The target is an 8-oxo-dGTP diphosphatase from Planctomycetia, or possibly one domain of it, a type of enzyme that hydrolyses oxidised nucleotides. Its binding site combines strands bearing hydrophobic side chains with charged loops and a glutamate-rich helix.

Target sequence: MADNRPQVVVAVAVVRSGDRFLIGQRPPGSKLAGLWEFPGGKVEPGESAADAAIRECLEETNLAVRIVAPLPGRRQTYDHATIELHFFDCEPLDPSQPAADGYRWVERSQLNSYEFPAGNSELLAHLTRP

The starting design is a helical minibinder of 66 residues: DILDRIKNAESEEEFAELFEEMDASFDEIEAGLTEEELDIPDFVRTVYVKRSLRELKRFRERQAQQ

In silico complex, binder last:
Amino acid sequence: MADNRPQVVVAVAVVRSGDRFLIGQRPPGSKLAGLWEFPGGKVEPGESAADAAIRECLEETNLAVRIVAPLPGRRQTYDHATIELHFFDCEPLDPSQPAADGYRWVERSQLNSYEFPAGNSELLAHLTRP
Amino acid sequence: DILDRIKNAESEEEFAELFEEMDASFDEIEAGLTEEELDIPDFVRTVYVKRSLRELKRFRERQAQQ
Repeated sequence: MADNRPQVVVAVAVVRSGDRFLIGQRPPGSKLAGLWEFPGGKVEPGESAADAAIRECLEETNLAVRIVAPLPGRRQTYDHATIELHFFDCEPLDPSQPAADGYRWVERSQLNSYEFPAGNSELLAHLTRP
Repeated sequence: DILDRIKNAESEEEFAELFEEMDASFDEIEAGLTEEELDIPDFVRTVYVKRSLRELKRFRERQAQQ
């Protein structure tokens, strides 16, 4: 039986360079505004999630990246939508290129000093494991 | 798709109307959710908000060059 709720697929680029991760603050206009997040964007029709992660990272952060590996994703069904998040471990093609304003490189050891939404807890635990 | 409509918007007023429509759609998805359940749909909202602001910035830049 087909689910006729809208389905939204978002790809997330977890960009690392050495022992640093690229993060940005959520913009105004969301209930969790000001919390921190990894860059990402909507997967378009005819596009793989991996390609979307690369494209959106470039558009959001000015960094070209390559996919290193997929990371565990998330999928949740709500009354009015099904949402899928696809996470990818990425690295910059040119580590010396600065990221766009609003993004910062943060040492792995300092990630837990930034406020992320509670649902990122498993991802952060994964990323900060020795 | 609302992001396609935002990309093709032709006035500040149209952007404002589309932003309100987008916000209402996410409010509907988020209705009745606990704070813990909210993280995924609110993340997606931020994705849509960032893309929408980027499209508005591009629109304003085009207007300033004319």

Every structure and binding effect described here is predicted by computation, and none is measured. Each round is compared with the baseline, the best design so far, which stays in place unless a replacement is stated. Substitutions always refer to the binder.

Round 1 introduces E28Q in helix 2 and Y48E, V49I and K50I in helix 3, and predicted affinity falls sharply. The variant cannot be placed on the target with confidence. In the baseline, binder Y48 rests against target V8 and K42, and binder K50 forms a salt bridge with target E37. Removing that ring and that charge may be costly, although the four substitutions cannot be separated.

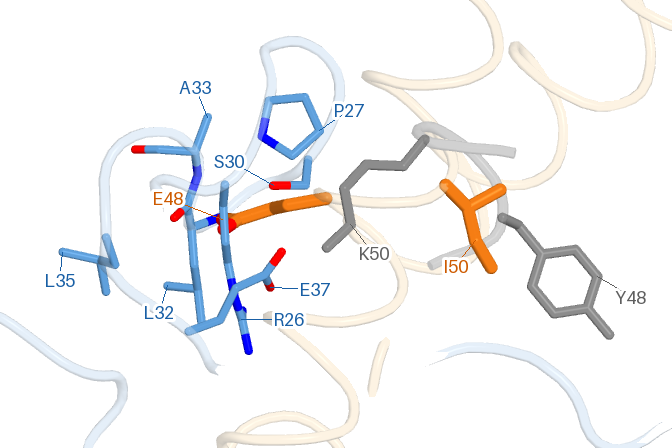
Y48E and K50I laid onto the baseline pose near target R26, P27 and E37, with old side chains gray, new ones orange and target residues blue. Each close-up shows one of several predicted models, with close polar atoms joined by dashes; the text counts only contacts that most of the models share.

With D39N, I40V and R45Y in helix 3, round 2 ranks far worse, again without a reliable pose. Binder D39 originally pairs with target R74, I40 lies against target R74, Y78, I83 and L85, and binder R45 touches target S30. These contacts do not reveal why the combination fares so poorly.

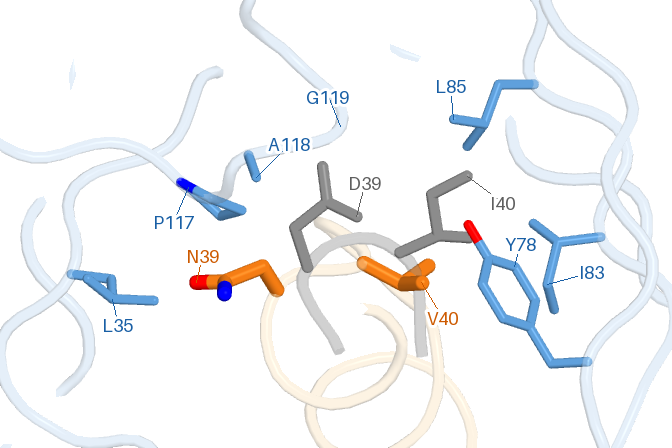
I40V and D39N with target Y78, I83, L85, A118 and G119.

Round 3 combines L38A, D39N, P41M and T46A, all in helix 3. Predicted affinity rises greatly, and the variant becomes the baseline. Binder M41 reaches target I83 as well as the Y78 that proline touched. Binder N39 settles against target A118 and G119, while binder E36 takes over the salt bridge to target R74. Neither alanine makes much contact, and threonine's hydrogen bond to target E37 is lost. Wider hydrophobic contact and a helix steadied by removing proline are plausible causes, but neither is isolated.

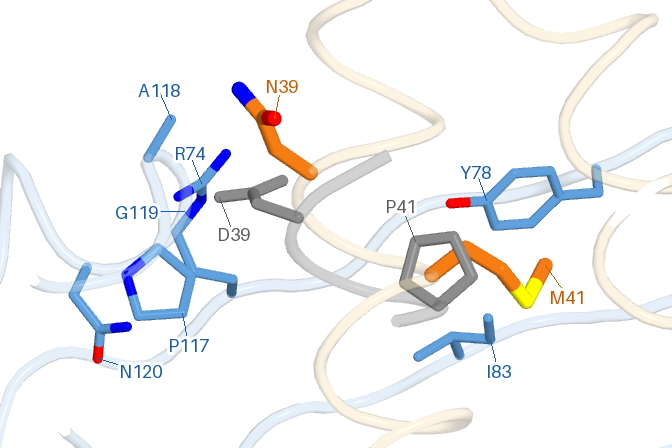
D39N and P41M with target R74, Y78, I83, A118 and G119.

Computed binding goes down steeply in round 4, which makes L3Q in helix 1 and E37Y and V47Y in helix 3. Binder V47 sat against target V10, G41 and K42. The tyrosine extends to target V12 and hydrogen-bonds to the backbone of F38, but binder I40 and V44 lose target L85 and I83, respectively. The ring may be too bulky to let the helix seat. Binder Y37 also gives up a backbone hydrogen bond to target Y78.

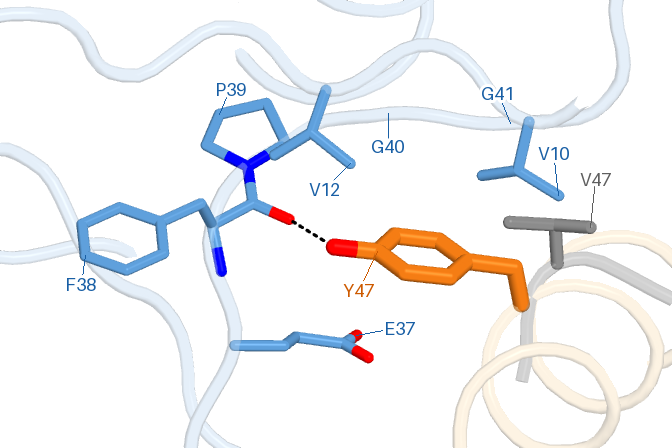
V47Y with target V10, V12, F38, G40 and G41.

Round 5 applies R45Q, V49M and K50T to helix 3, and predicted affinity is much lower. Binder positions 45 and 49 keep their partners, target K31 and S30. Binder K50, however, bridged target E37 and E60 and hydrogen-bonded to the backbone of G40, whereas threonine bonds only to target R26. A short, neutral side chain probably cannot serve this acidic patch.

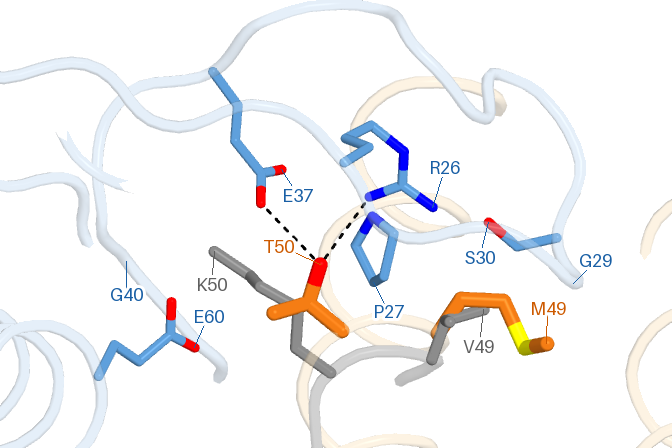
K50T and V49M with target R26, S30, E37, G40 and E60.

The helix 3 substitutions I40D, M41I, D42Q and K50Q make round 6 rank far worse. Binder D40 gains a salt bridge to target R74 but leaves I83 and puts a charge beside L85. Binder Q42 loses the salt bridge to target R26, and Q50 offers target E37 and E60 only hydrogen bonds. The new ion pair appears to be poor compensation.

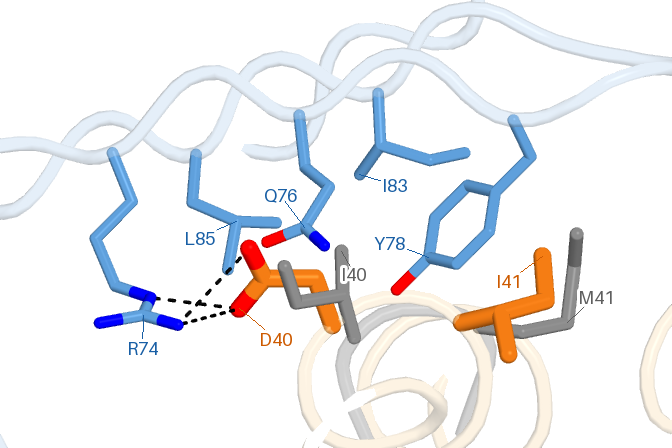
I40D and M41I with target R74, Q76, Y78, I83 and L85.

Round 7 brings D23N in helix 2 together with R45Y and V47A in helix 3. Computed binding goes up, and all three are carried into a new baseline. Binder N23 acquires a hydrogen bond to the backbone of target G29. Binder Y45 removes a positive charge from beside target K31, lies along S30 and K31, and bonds to the K31 backbone. Binder A47 keeps valine's partners with less bulk, which may suit the surface at target G41. Any of these could contribute.

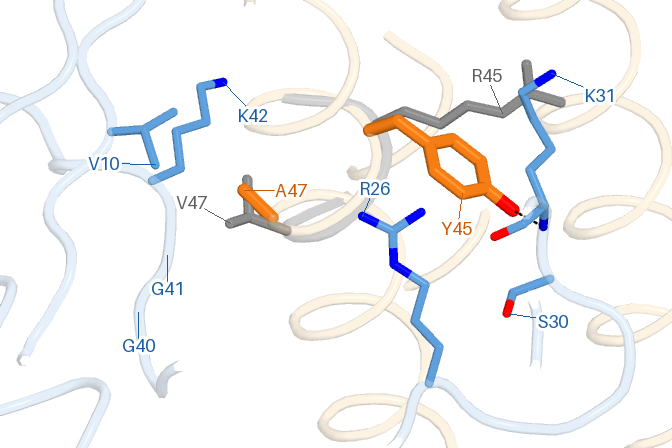
V47A and R45Y with target V10, S30, K31, G41 and K42.

Predicted affinity is essentially unchanged in round 8, after I40V, Y45R and Q65A in helix 3. Binder V40 loses target R74 but retains Q76, I83 and L85, R45 keeps only target K31, and position 65 lies outside the interface. Unless effects cancel, valine is adequate at 40, and the tyrosine alone does not explain the previous gain.

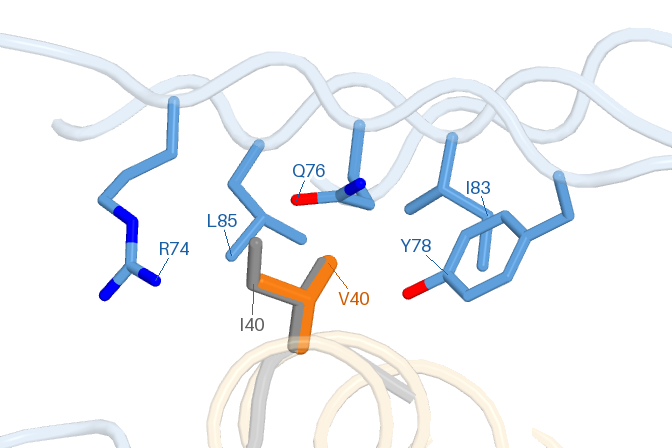
I40V with target R74, Q76, I83 and L85.

Round 9 pairs F19A and E30M in helix 2 with I40T and F43D in helix 3, and predicted affinity drops heavily. Binder F43 nestled among target V12, L85, F87, G119 and N120. Aspartate keeps only L85 and forms a salt bridge with target R26, probably leaving a largely hydrophobic pocket underfilled. Helix 2 also loses contact with target S30 and a salt bridge to K31.

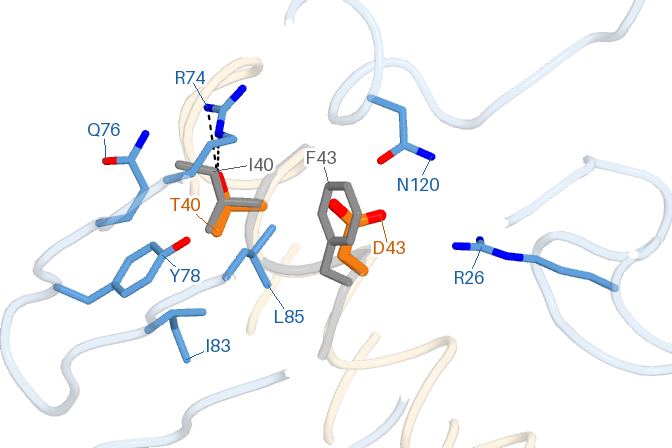
F43D and I40T with target R26, R74, I83, L85 and N120.

Round 10, with N39D, I40V, M41Y and A46F in helix 3, ranks worse. Binder D39 keeps asparagine's partners, Y41 adds a hydrogen bond to target H80, and F46 presses against target R26, P27 and E37, which alanine scarcely reached. The contacts do not explain the decline, though crowding by the rings is possible.

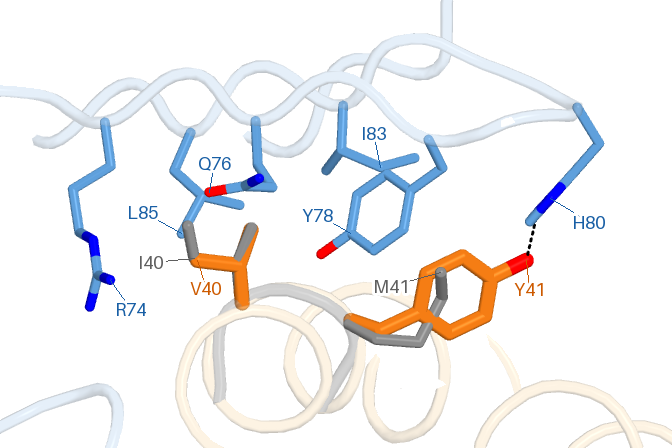
I40V and M41Y with target Q76, Y78, H80, I83 and L85.

F19N in helix 2, with D42K and A47L in helix 3, sends computed binding far down in round 11. Binder D42 paired with target R26, whereas lysine, sharing the arginine's charge, finds no stable partner. Binder L47 trades target K42 for G40, and N19 leaves target S30. The charge reversal is a likely cause, perhaps compounded by bulk at 47.

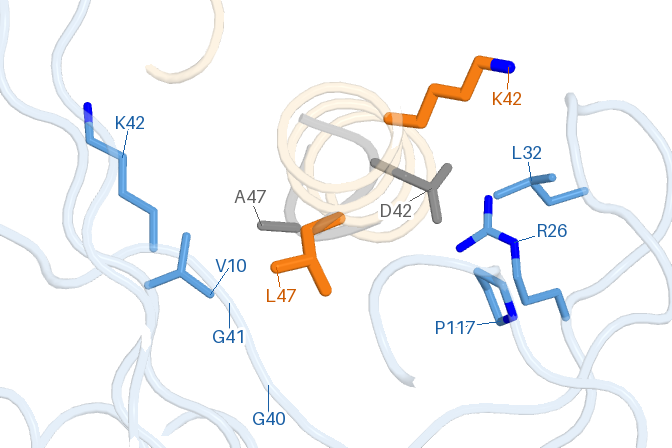
A47L and D42K with target V10, R26, G40, G41 and K42.

In round 12, D42K, F43W and K50L in helix 3 give a much lower predicted affinity. No dependable pose emerges. The substitutions remove the charges that paired with target R26 and E60 and enlarge the ring facing target L85 and F87, so several anchors are probably disturbed together.

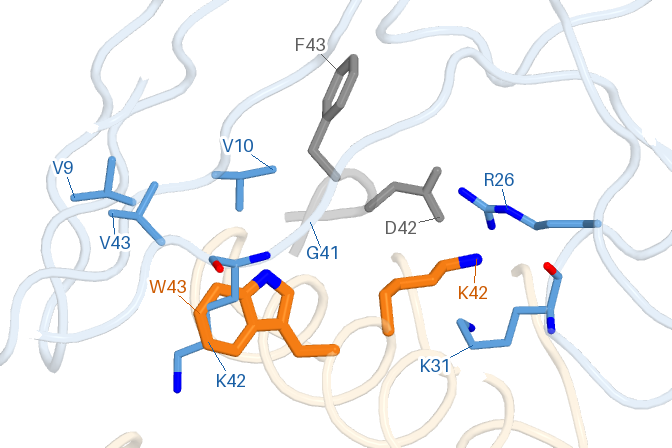
F43W and D42K laid onto the baseline pose near target V10, R26, K31 and G41.

Round 13 makes L33F in the loop before helix 3 and N39S, F43M and Y45F within that helix, and it ranks far worse. Binder F33 still touches target Y78, but S39 loses target G119, M43 loses target V12, and F45 lacks the hydroxyl and the bond to target K31. A flexible methionine may fill the pocket less well than phenylalanine, despite being hydrophobic.

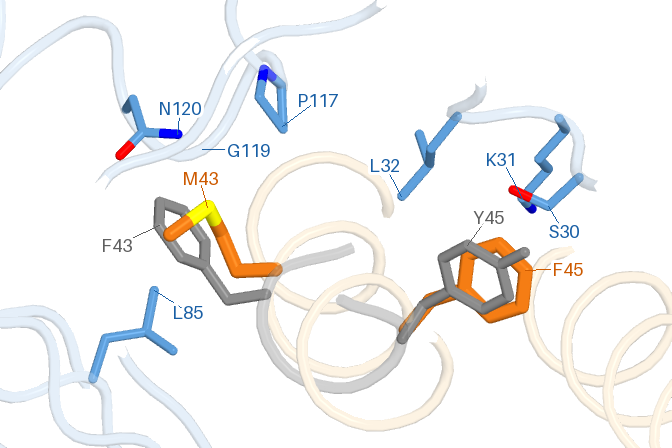
F43M and Y45F with target S30, K31, L85, G119 and N120.

Predicted affinity falls in round 14 with N39E, M41E, Y45R and A47V in helix 3. Binder E39 loses target G119, and V47 keeps alanine's partners. Binder E41 gains a salt bridge to target R5 but places a charge against Y78 and I83. Binder R45 again faces the like charge of target K31, though round 8 tolerated that substitution, so the other three seem likelier causes.

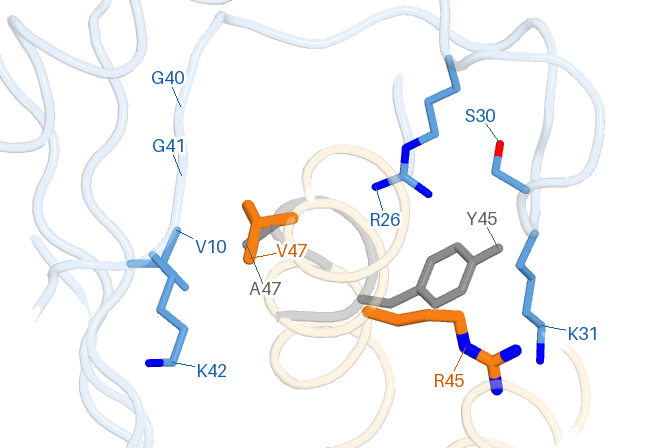
A47V and Y45R with target V10, S30, K31, G41 and K42.

Round 15 changes helix 2 by E20M and helix 3 by E36Q, V44S and A46D, and computed binding goes down sharply. The model cannot settle on a complex. Binder E36 had paired with target R74, and V44 had covered target V8 and I83. Both interactions are probably weakened, and an aspartate at 46 could repel target E37.

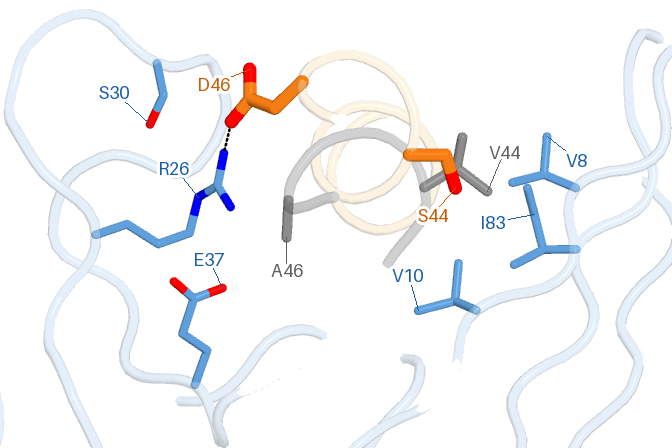
V44S and A46D with target V8, R26, E37 and I83.

F19L in helix 2, with E37M and N39S in helix 3, leaves round 16 ranking about level with the baseline. Binder L19 keeps target S30 and adds G29, while S39 retains target A118 but not G119. Binder M37 preserves the contacts with target Q76 and Y78, including the backbone hydrogen bond, suggesting that a charge is unnecessary there.

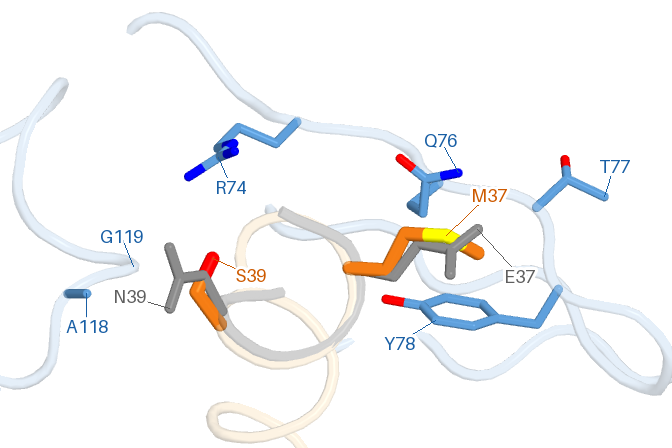
E37M and N39S with target Q76, Y78, A118 and G119.

For round 17, the substitutions are F26Y and E30R in helix 2 and D42L in helix 3, and predicted affinity is far lower. The binder's placement is uncertain. Binder F26 only grazed the target, but E30 and D42 paired with target K31 and R26. Reversing one charge and removing the other plausibly spoils the match to these basic residues.

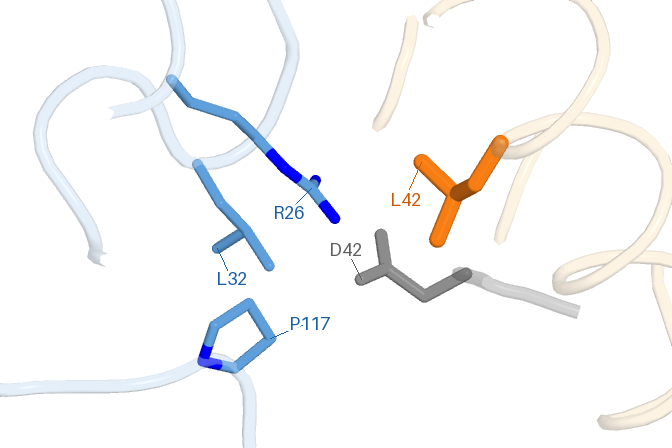
D42L laid onto the baseline pose near target R26, L32 and P117.

Round 18 introduces L33D in the loop and E37M and I40S in helix 3, and computed binding goes down. Binder D33 nearly loses target Y78, and S40 exchanges isoleucine's packing against target R74, Q76, I83 and L85 for a hydrogen bond to R74. Since round 16 tolerated E37M, the lost hydrophobic contact is the likelier explanation.

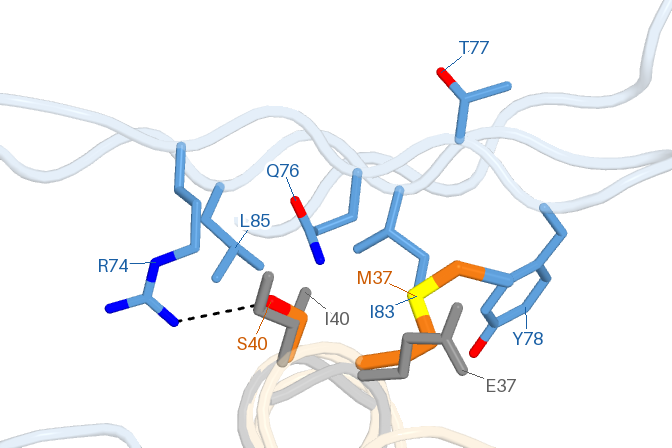
I40S and E37M with target R74, Q76, Y78, I83 and L85.

With E20Q in helix 2 and F43S, V44W and R54H in helix 3, round 19 ranks far worse and yields no trustworthy pose. Serine presumably vacates the pocket of binder F43, and tryptophan may crowd target V8 and I83. Histidine is also unlikely to maintain the salt bridges from binder R54 to target E56 and E59.

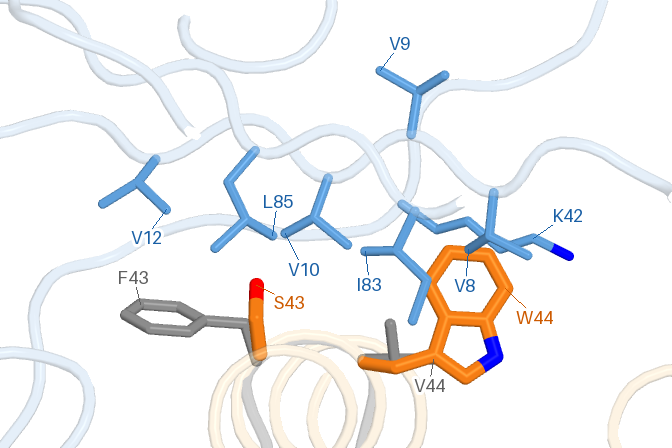
F43S and V44W laid onto the baseline pose near target V8, V12, I83 and L85.

The best design overall comes from round 7 and carries D23N, L38A, D39N, P41M, R45Y, T46A and V47A. It ranks far better than the start, and its interface is predicted with confidence.

Final sequence: DILDRIKNAESEEEFAELFEEMNASFDEIEAGLTEEEANIMDFVYAAYVKRSLRELKRFRERQAQQ

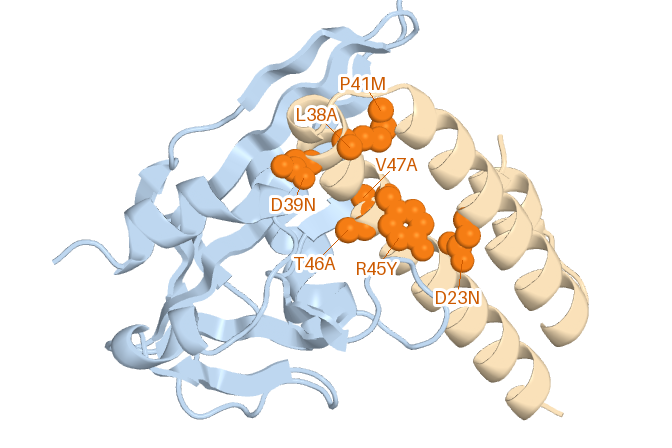
The final complex, with the target pale blue, the binder pale orange and the side chains that differ from the start as orange spheres.

Although no substitution was tested alone, the predictions favor a hydrophobic face on binder helix 3 against target V8, V12, Y78, I83, L85 and F87. That face has phenylalanine at 43, isoleucine or valine at 40, methionine at 41 and valine at 44, with small residues at 46 and 47. Around it, they favor binder D42 opposite target R26, K50 opposite target E60, R54 opposite target E56 and E59, and acidic residues at 30 and 36 opposite target K31 and R74. Binder positions 19, 37, 39 and 45 allow some variation. The changes to avoid, on these predictions, are polar or charged residues in the hydrophobic face, bulky side chains at 47, and loss of the charges at 42 and 50.